The target is a peptidoglycan binding-like domain-containing protein from Streptomyces.

Target sequence: MKFGPKFAAVFVSAGLLTAGAGVAPAGAASTATPQCTRQIQMKPVAEYSYYMMIPKSSSTVKCLLKEGNKNSGVVALQTALKFCYGADIVVDGDYGSRTASALHRVQMIYLFPEQSELWDGVYGPATANSIKFPWHRSNGEIMSTCTRRDGSG

Starting binder sequence: LSAEELERVLESIMALVEKGNAKMKALKKKNPSVPVLSPEELAKARVRAEELIQEAVAQGATTPAAVKSRAVRKLFREILRQQKEAQKHNPAAQ

Every structure and outcome here is a computed prediction, untested by experiment.

The first mutant makes two changes to the starting binder, p.Leu16Phe and p.Arg77Met. Leu16, in helix 1, rests against target Trp119, and Arg77, in helix 3, against target Tyr110. The pair is predicted to impair binding severely, so the starting design remains the parent, the best so far. No binding arrangement is predicted with confidence. Phenylalanine may crowd the tryptophan, or methionine may be a poor substitute for arginine beside the tyrosine.

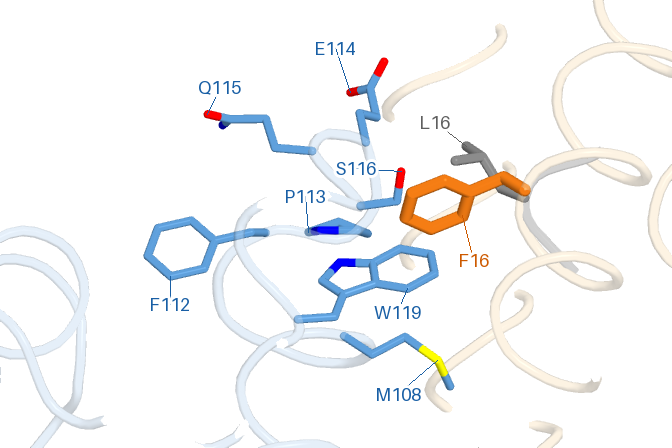
The p.Leu16Phe change is overlaid on the parent's pose, old side chain gray and new orange, with target residues including Met108 and Trp119 in blue. Here and below, any dashes link polar atoms that lie close in one sampled model; the text goes by what most predictions agree on, which may be fewer bonds.

Next come p.Asn31Gln, in a loop, and p.Ser69Lys, in helix 3. Asn31 only grazes target Ser97, Arg98 and Ser101, as Ser69 does target Glu114. This mutant scores far below the parent. It has no reliable placement, and such faint original contacts do not explain the loss.

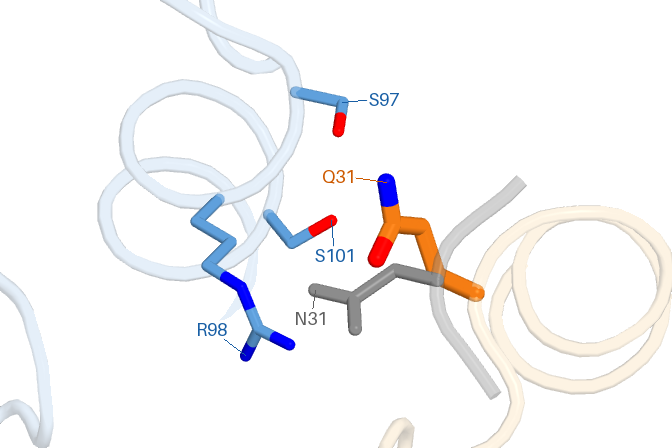
An overlay on the parent's pose shows p.Asn31Gln near target Ser97, Arg98 and Ser101.

The changes p.Met24Leu and p.Phe76Val alter helices 1 and 3. Met24 lies against target His104 and Arg105, while Phe76 covers target Met108, Ile109, Pro113 and Trp119. By the model, the mutant is much less likely to bind, and its position is uncertain. Valine is probably too small for that hydrophobic patch, though the leucine could also contribute.

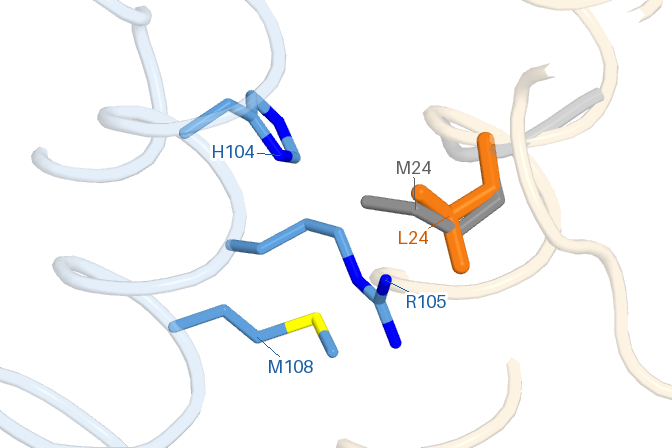
Target His104, Arg105 and Met108 surround p.Met24Leu, laid onto the parent's pose.

Another mutant combines p.Leu27Tyr in helix 1 with p.Lys68Arg in helix 3. Leu27 touches target Ser101 and His104, and Lys68 hardly reaches target Glu114. The result is a better predicted binder and becomes the parent. Tyr27 keeps the old contacts and adds target Ala100, while Arg68 forms a salt bridge with Glu114. Either the broader ring or the charge pairing could account for the gain.

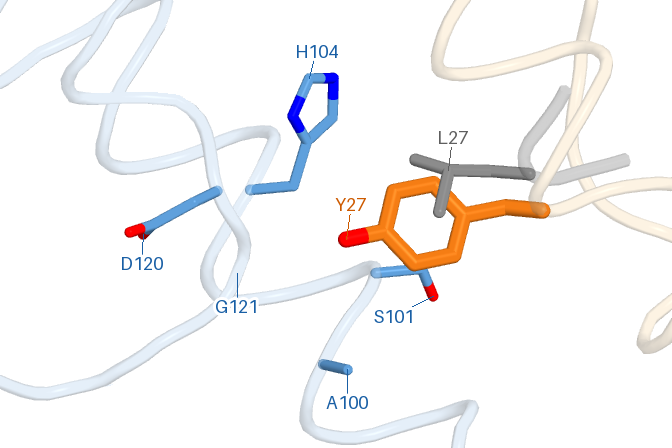
The p.Leu27Tyr change appears with target Ala100, Ser101 and His104.

On this parent, p.Met24Leu accompanies the reversal p.Tyr27Leu. Met24 contacts target His104 and Arg105, and Tyr27 target Ala100, Ser101 and His104. The mutant scores far below the parent and finds no convincing fit. Since the starting binder accommodates Leu27, suspicion falls on position 24, where branched leucine may not fit as flexible methionine does.

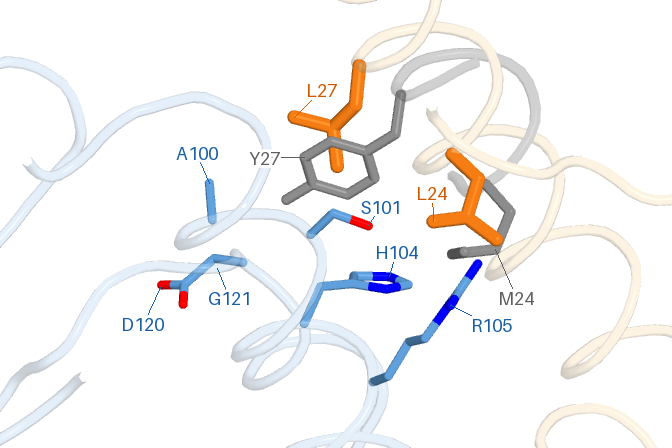
Both p.Tyr27Leu and p.Met24Leu are shown beside target Ser101, His104 and Arg105.

With p.Glu41Gln in helix 2 and p.Ala92Ser in a loop, neither original residue has a lasting contact with the target. Predicted binding is essentially unchanged, and the parent stays. The replacements make no steady contact either, which probably explains their indifference.

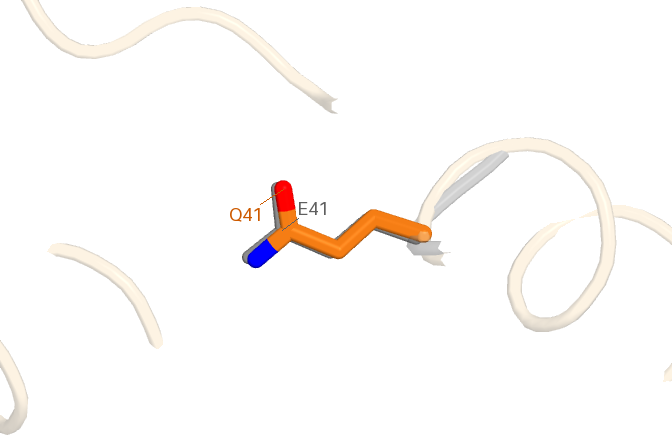
The p.Glu41Gln change is shown with the parent laid onto the mutant's pose and no target residue near enough to draw.

In helix 3, p.Arg68Asn and p.Arg77Leu replace the arginine that pairs with target Glu114 and the one that leans on target Tyr110. Together they are predicted to impair binding greatly, leaving no dependable complex. Short, neutral asparagine cannot keep the salt bridge, and leucine lacks the flat, charged group that suits an aromatic neighbour. Either loss may matter.

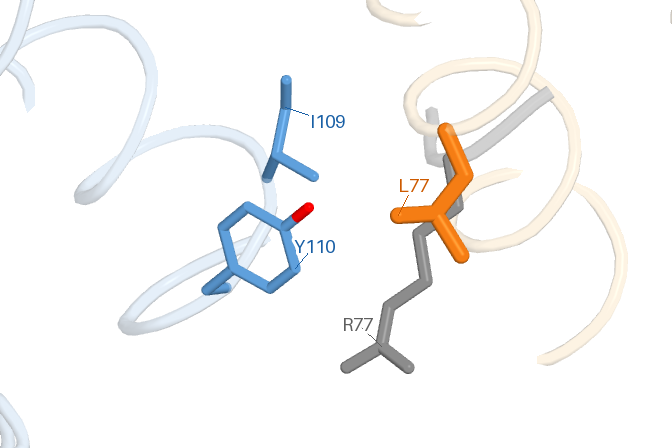
Target Ile109 and Tyr110 are drawn beside p.Arg77Leu.

The pair p.Leu16Tyr and p.Asn31Tyr replaces the leucine against target Trp119 and an asparagine that, in this parent, hydrogen-bonds to target Ser97. This is a much poorer predicted binder, with no trustworthy position on the target. A bulky ring may be too much at either site.

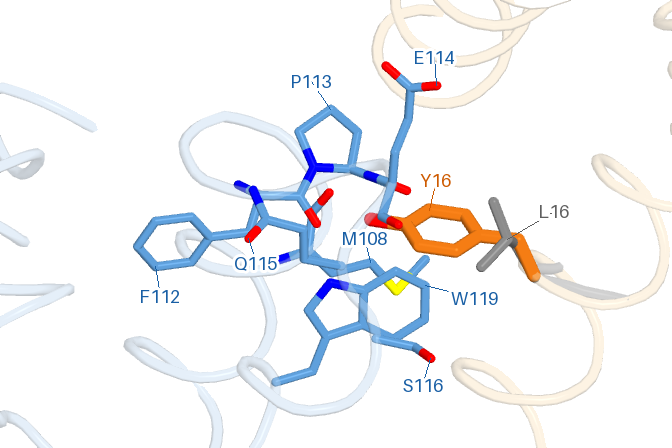
Laid onto the parent's pose, p.Leu16Tyr appears near target Met108, Pro113 and Trp119.

Within helix 1, p.Leu16Phe now joins p.Gly20Thr. Leu16 meets target Trp119, and Gly20 just brushes target His104, Met108 and Trp119. The mutant scores far below the parent, and its docking is unresolved. Every mutant with a ring at binder position 16 has fared badly, suggesting limited room, although threonine could also obstruct the close approach that glycine allows.

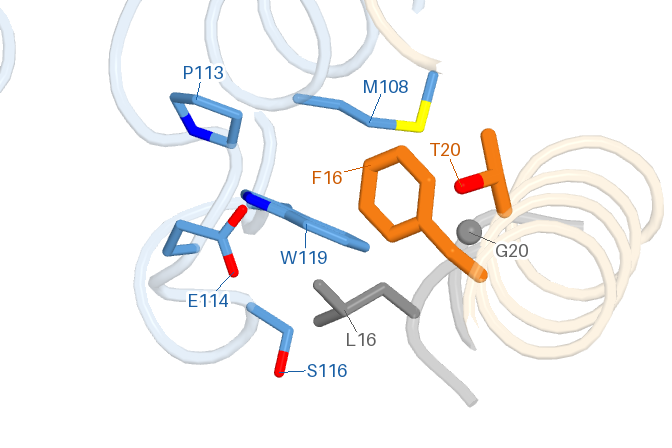
The changes p.Leu16Phe and p.Gly20Thr are drawn with target Met108, Ser116 and Trp119.

Threonine enters twice through p.Tyr27Thr and p.Ser69Thr. Tyr27 lies over target Ala100, Ser101 and His104, and this parent's Ser69 hydrogen-bonds to target Glu114. Binding is far less likely, by the model, and no clear interface emerges. Threonine branches close to the backbone, which may suit these helices poorly, and at position 27 it may also lack reach.

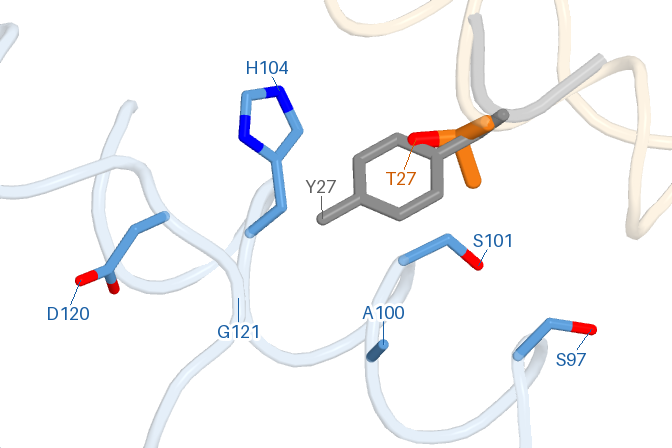
An overlay on the parent's pose places p.Tyr27Thr by target Ala100, Ser101 and His104.

The adjacent changes p.Phe76Ile and p.Arg77Ile replace the ring covering target Met108, Ile109, Pro113 and Trp119 and the arginine beside target Tyr110. They are predicted to impair binding sharply. The mutant cannot be placed reliably. Isoleucine is hydrophobic, so shape and reach seem to matter here beyond oiliness alone.

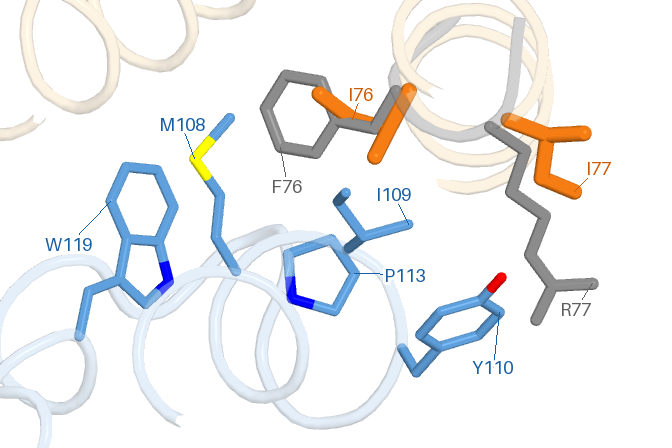
Overlaid on the parent's pose, p.Phe76Ile and p.Arg77Ile face target Met108, Ile109, Tyr110, Pro113 and Trp119.

Also in helix 3, p.Phe76Leu comes with p.Leu80Tyr. Phe76 spans that same hydrophobic patch, and Leu80 sits against target Ile109 and Tyr110. The mutant scores below the parent. Tyr80 touches target Arg105, Ile109 and Tyr110 and hydrogen-bonds to the backbone of target Tyr85. Leu76 retains target Met108 and Ile109 but loses Pro113 and Trp119, and binder Lys23 also leaves that tryptophan. The thinner coverage plausibly outweighs anything the tyrosine adds.

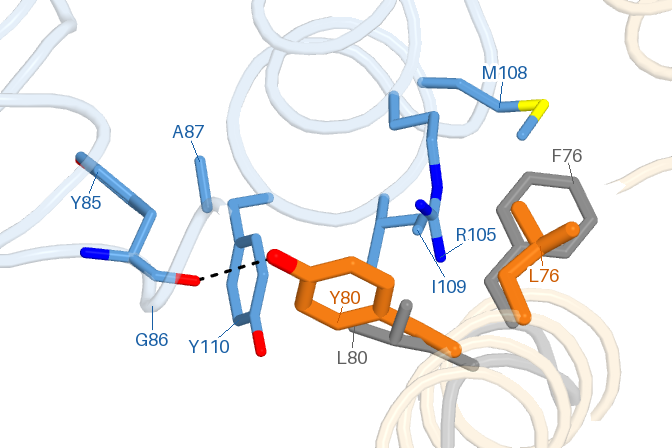
The changes p.Leu80Tyr and p.Phe76Leu appear among target Tyr85, Arg105, Met108, Ile109 and Tyr110.

In the loop after helix 1, p.Asn31Arg and p.Ser33Thr replace a hydrogen-bond partner of target Ser97 and a serine that skims target Arg98. The mutant is a far poorer predicted binder, without a well-defined complex. All replacements of Asn31 have accompanied large losses, so its small amide may fit especially well, though it is never changed alone.

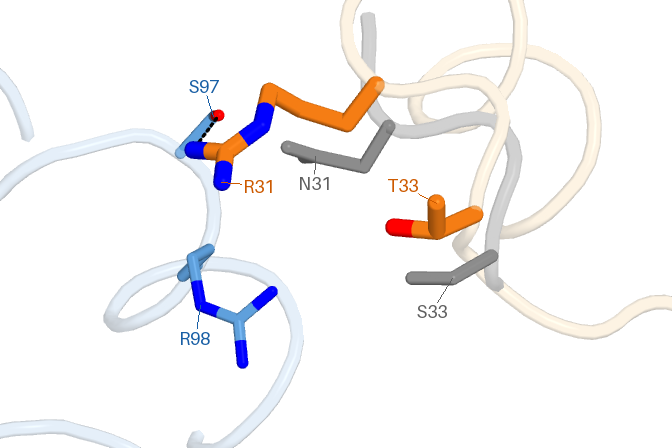
Target Ser97 and Arg98 are shown with p.Asn31Arg and p.Ser33Thr.

The helix 3 changes p.Val72Ala and p.Arg77Thr shorten side chains that rest on target Glu114 and Tyr110, respectively. By the model, this mutant is much less likely to bind, and its orientation is doubtful. Lost packing is a reasonable explanation. Each mutant lacking Arg77 fares badly, but always with a second change present.

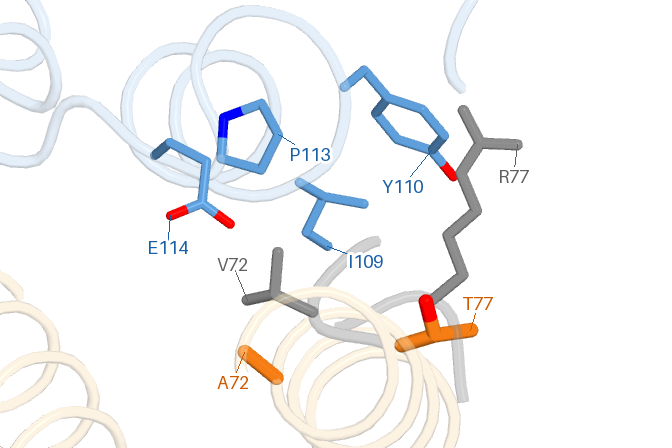
The changes p.Val72Ala and p.Arg77Thr are drawn against target Ile109, Tyr110, Pro113 and Glu114.

With p.Ser69Arg and p.Leu80Asp, charged residues replace the serine hydrogen-bonded to target Glu114 and the leucine against target Ile109 and Tyr110. The pair is predicted to improve binding and is carried forward. Asp80 forms a salt bridge with target Arg105 and a hydrogen bond with Tyr110 while still touching Ile109. Arg69 simply rests against Glu114. The aspartate looks the likelier contributor, since it engages polar groups that leucine cannot, but its effect is not isolated.

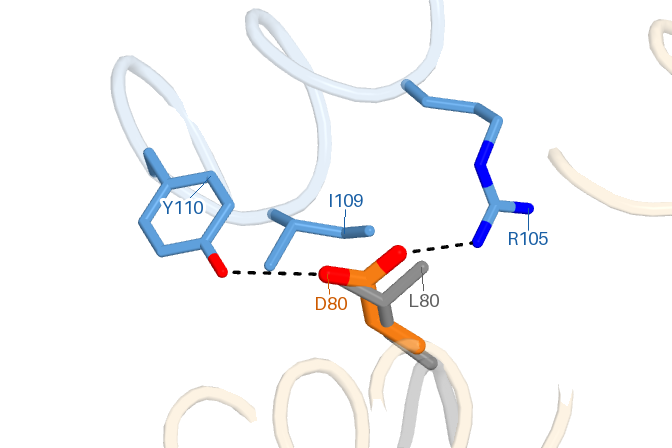
Target Arg105, Ile109 and Tyr110 surround p.Leu80Asp.

From there, p.Tyr27Leu and p.Arg69Lys replace the ring on target Ala100, Ser101 and His104 and the arginine on target Glu114. The mutant scores above the parent and takes its place. Leu27 keeps Ser101 and His104 but gives up Ala100, and Lys69 scarcely meets Glu114. These reduced contacts do not explain the gain. Both residues appeared earlier in poor mutants, which shows how much an outcome can depend on the accompanying change and the parent.

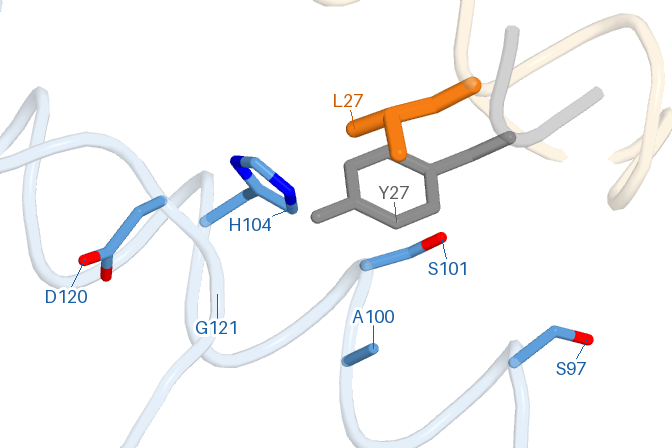
The p.Tyr27Leu change is shown near target Ala100, Ser101 and His104.

In helix 1, p.Lys19Gln and p.Lys23Gly replace lysines that both lie against target Trp119, with Lys19 also touching and hydrogen-bonding to target Ser116. The mutant scores about level with the parent, which is kept. Gln19 preserves the lysine's contacts, whereas Gly23 loses the tryptophan and only grazes target His104. Neither positive charge seems essential.

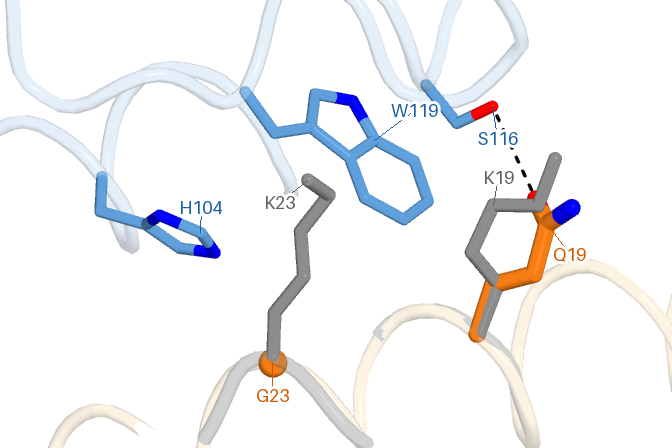
The changes p.Lys19Gln and p.Lys23Gly appear with target His104, Ser116 and Trp119.

The best design overall carries p.Lys68Arg, p.Ser69Lys and p.Leu80Asp. It is a far better predicted binder than the start, with a confidently modelled interface.

Final binder sequence: LSAEELERVLESIMALVEKGNAKMKALKKKNPSVPVLSPEELAKARVRAEELIQEAVAQGATTPAAVRKRAVRKLFREIDRQQKEAQKHNPAAQ

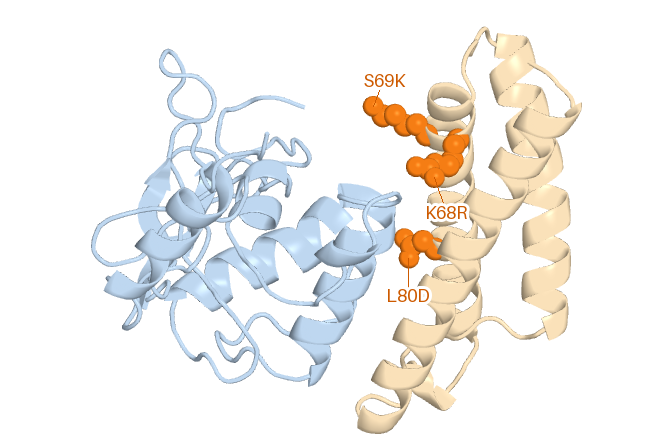
The whole final complex shows the target in pale blue and the binder in pale orange, with side chains that differ from the start as orange spheres.

Against this target, the predictions favor a hydrophobic centre bordered by matched charges. Binder Phe76 spans target Met108, Ile109, Pro113 and Trp119. It is supported by a leucine at binder position 16 against Trp119, a flexible methionine at 24 against target His104, Arg105 and Met108, and leucine or tyrosine at 27 against target Ser101 and His104. Around this centre, binder Arg68 and Val72 meet target Glu114, binder Asp80 engages target Arg105 and Tyr110, and binder Arg77 lies along Tyr110. Small polar residues suit the binder's loop, where Asn31 ends up hydrogen-bonded to target Arg98 and Ser101, and Ser33 to Arg98.

The predictions tolerate the changes tried at binder positions 19, 23, 41 and 92. They disfavor mutants with rings at 16, leucine at 24, smaller side chains at 76, threonine at the helical interface sites tried, or replacements for Asn31 or Arg77. Because the changes all come in pairs, each preference for a single position remains an inference.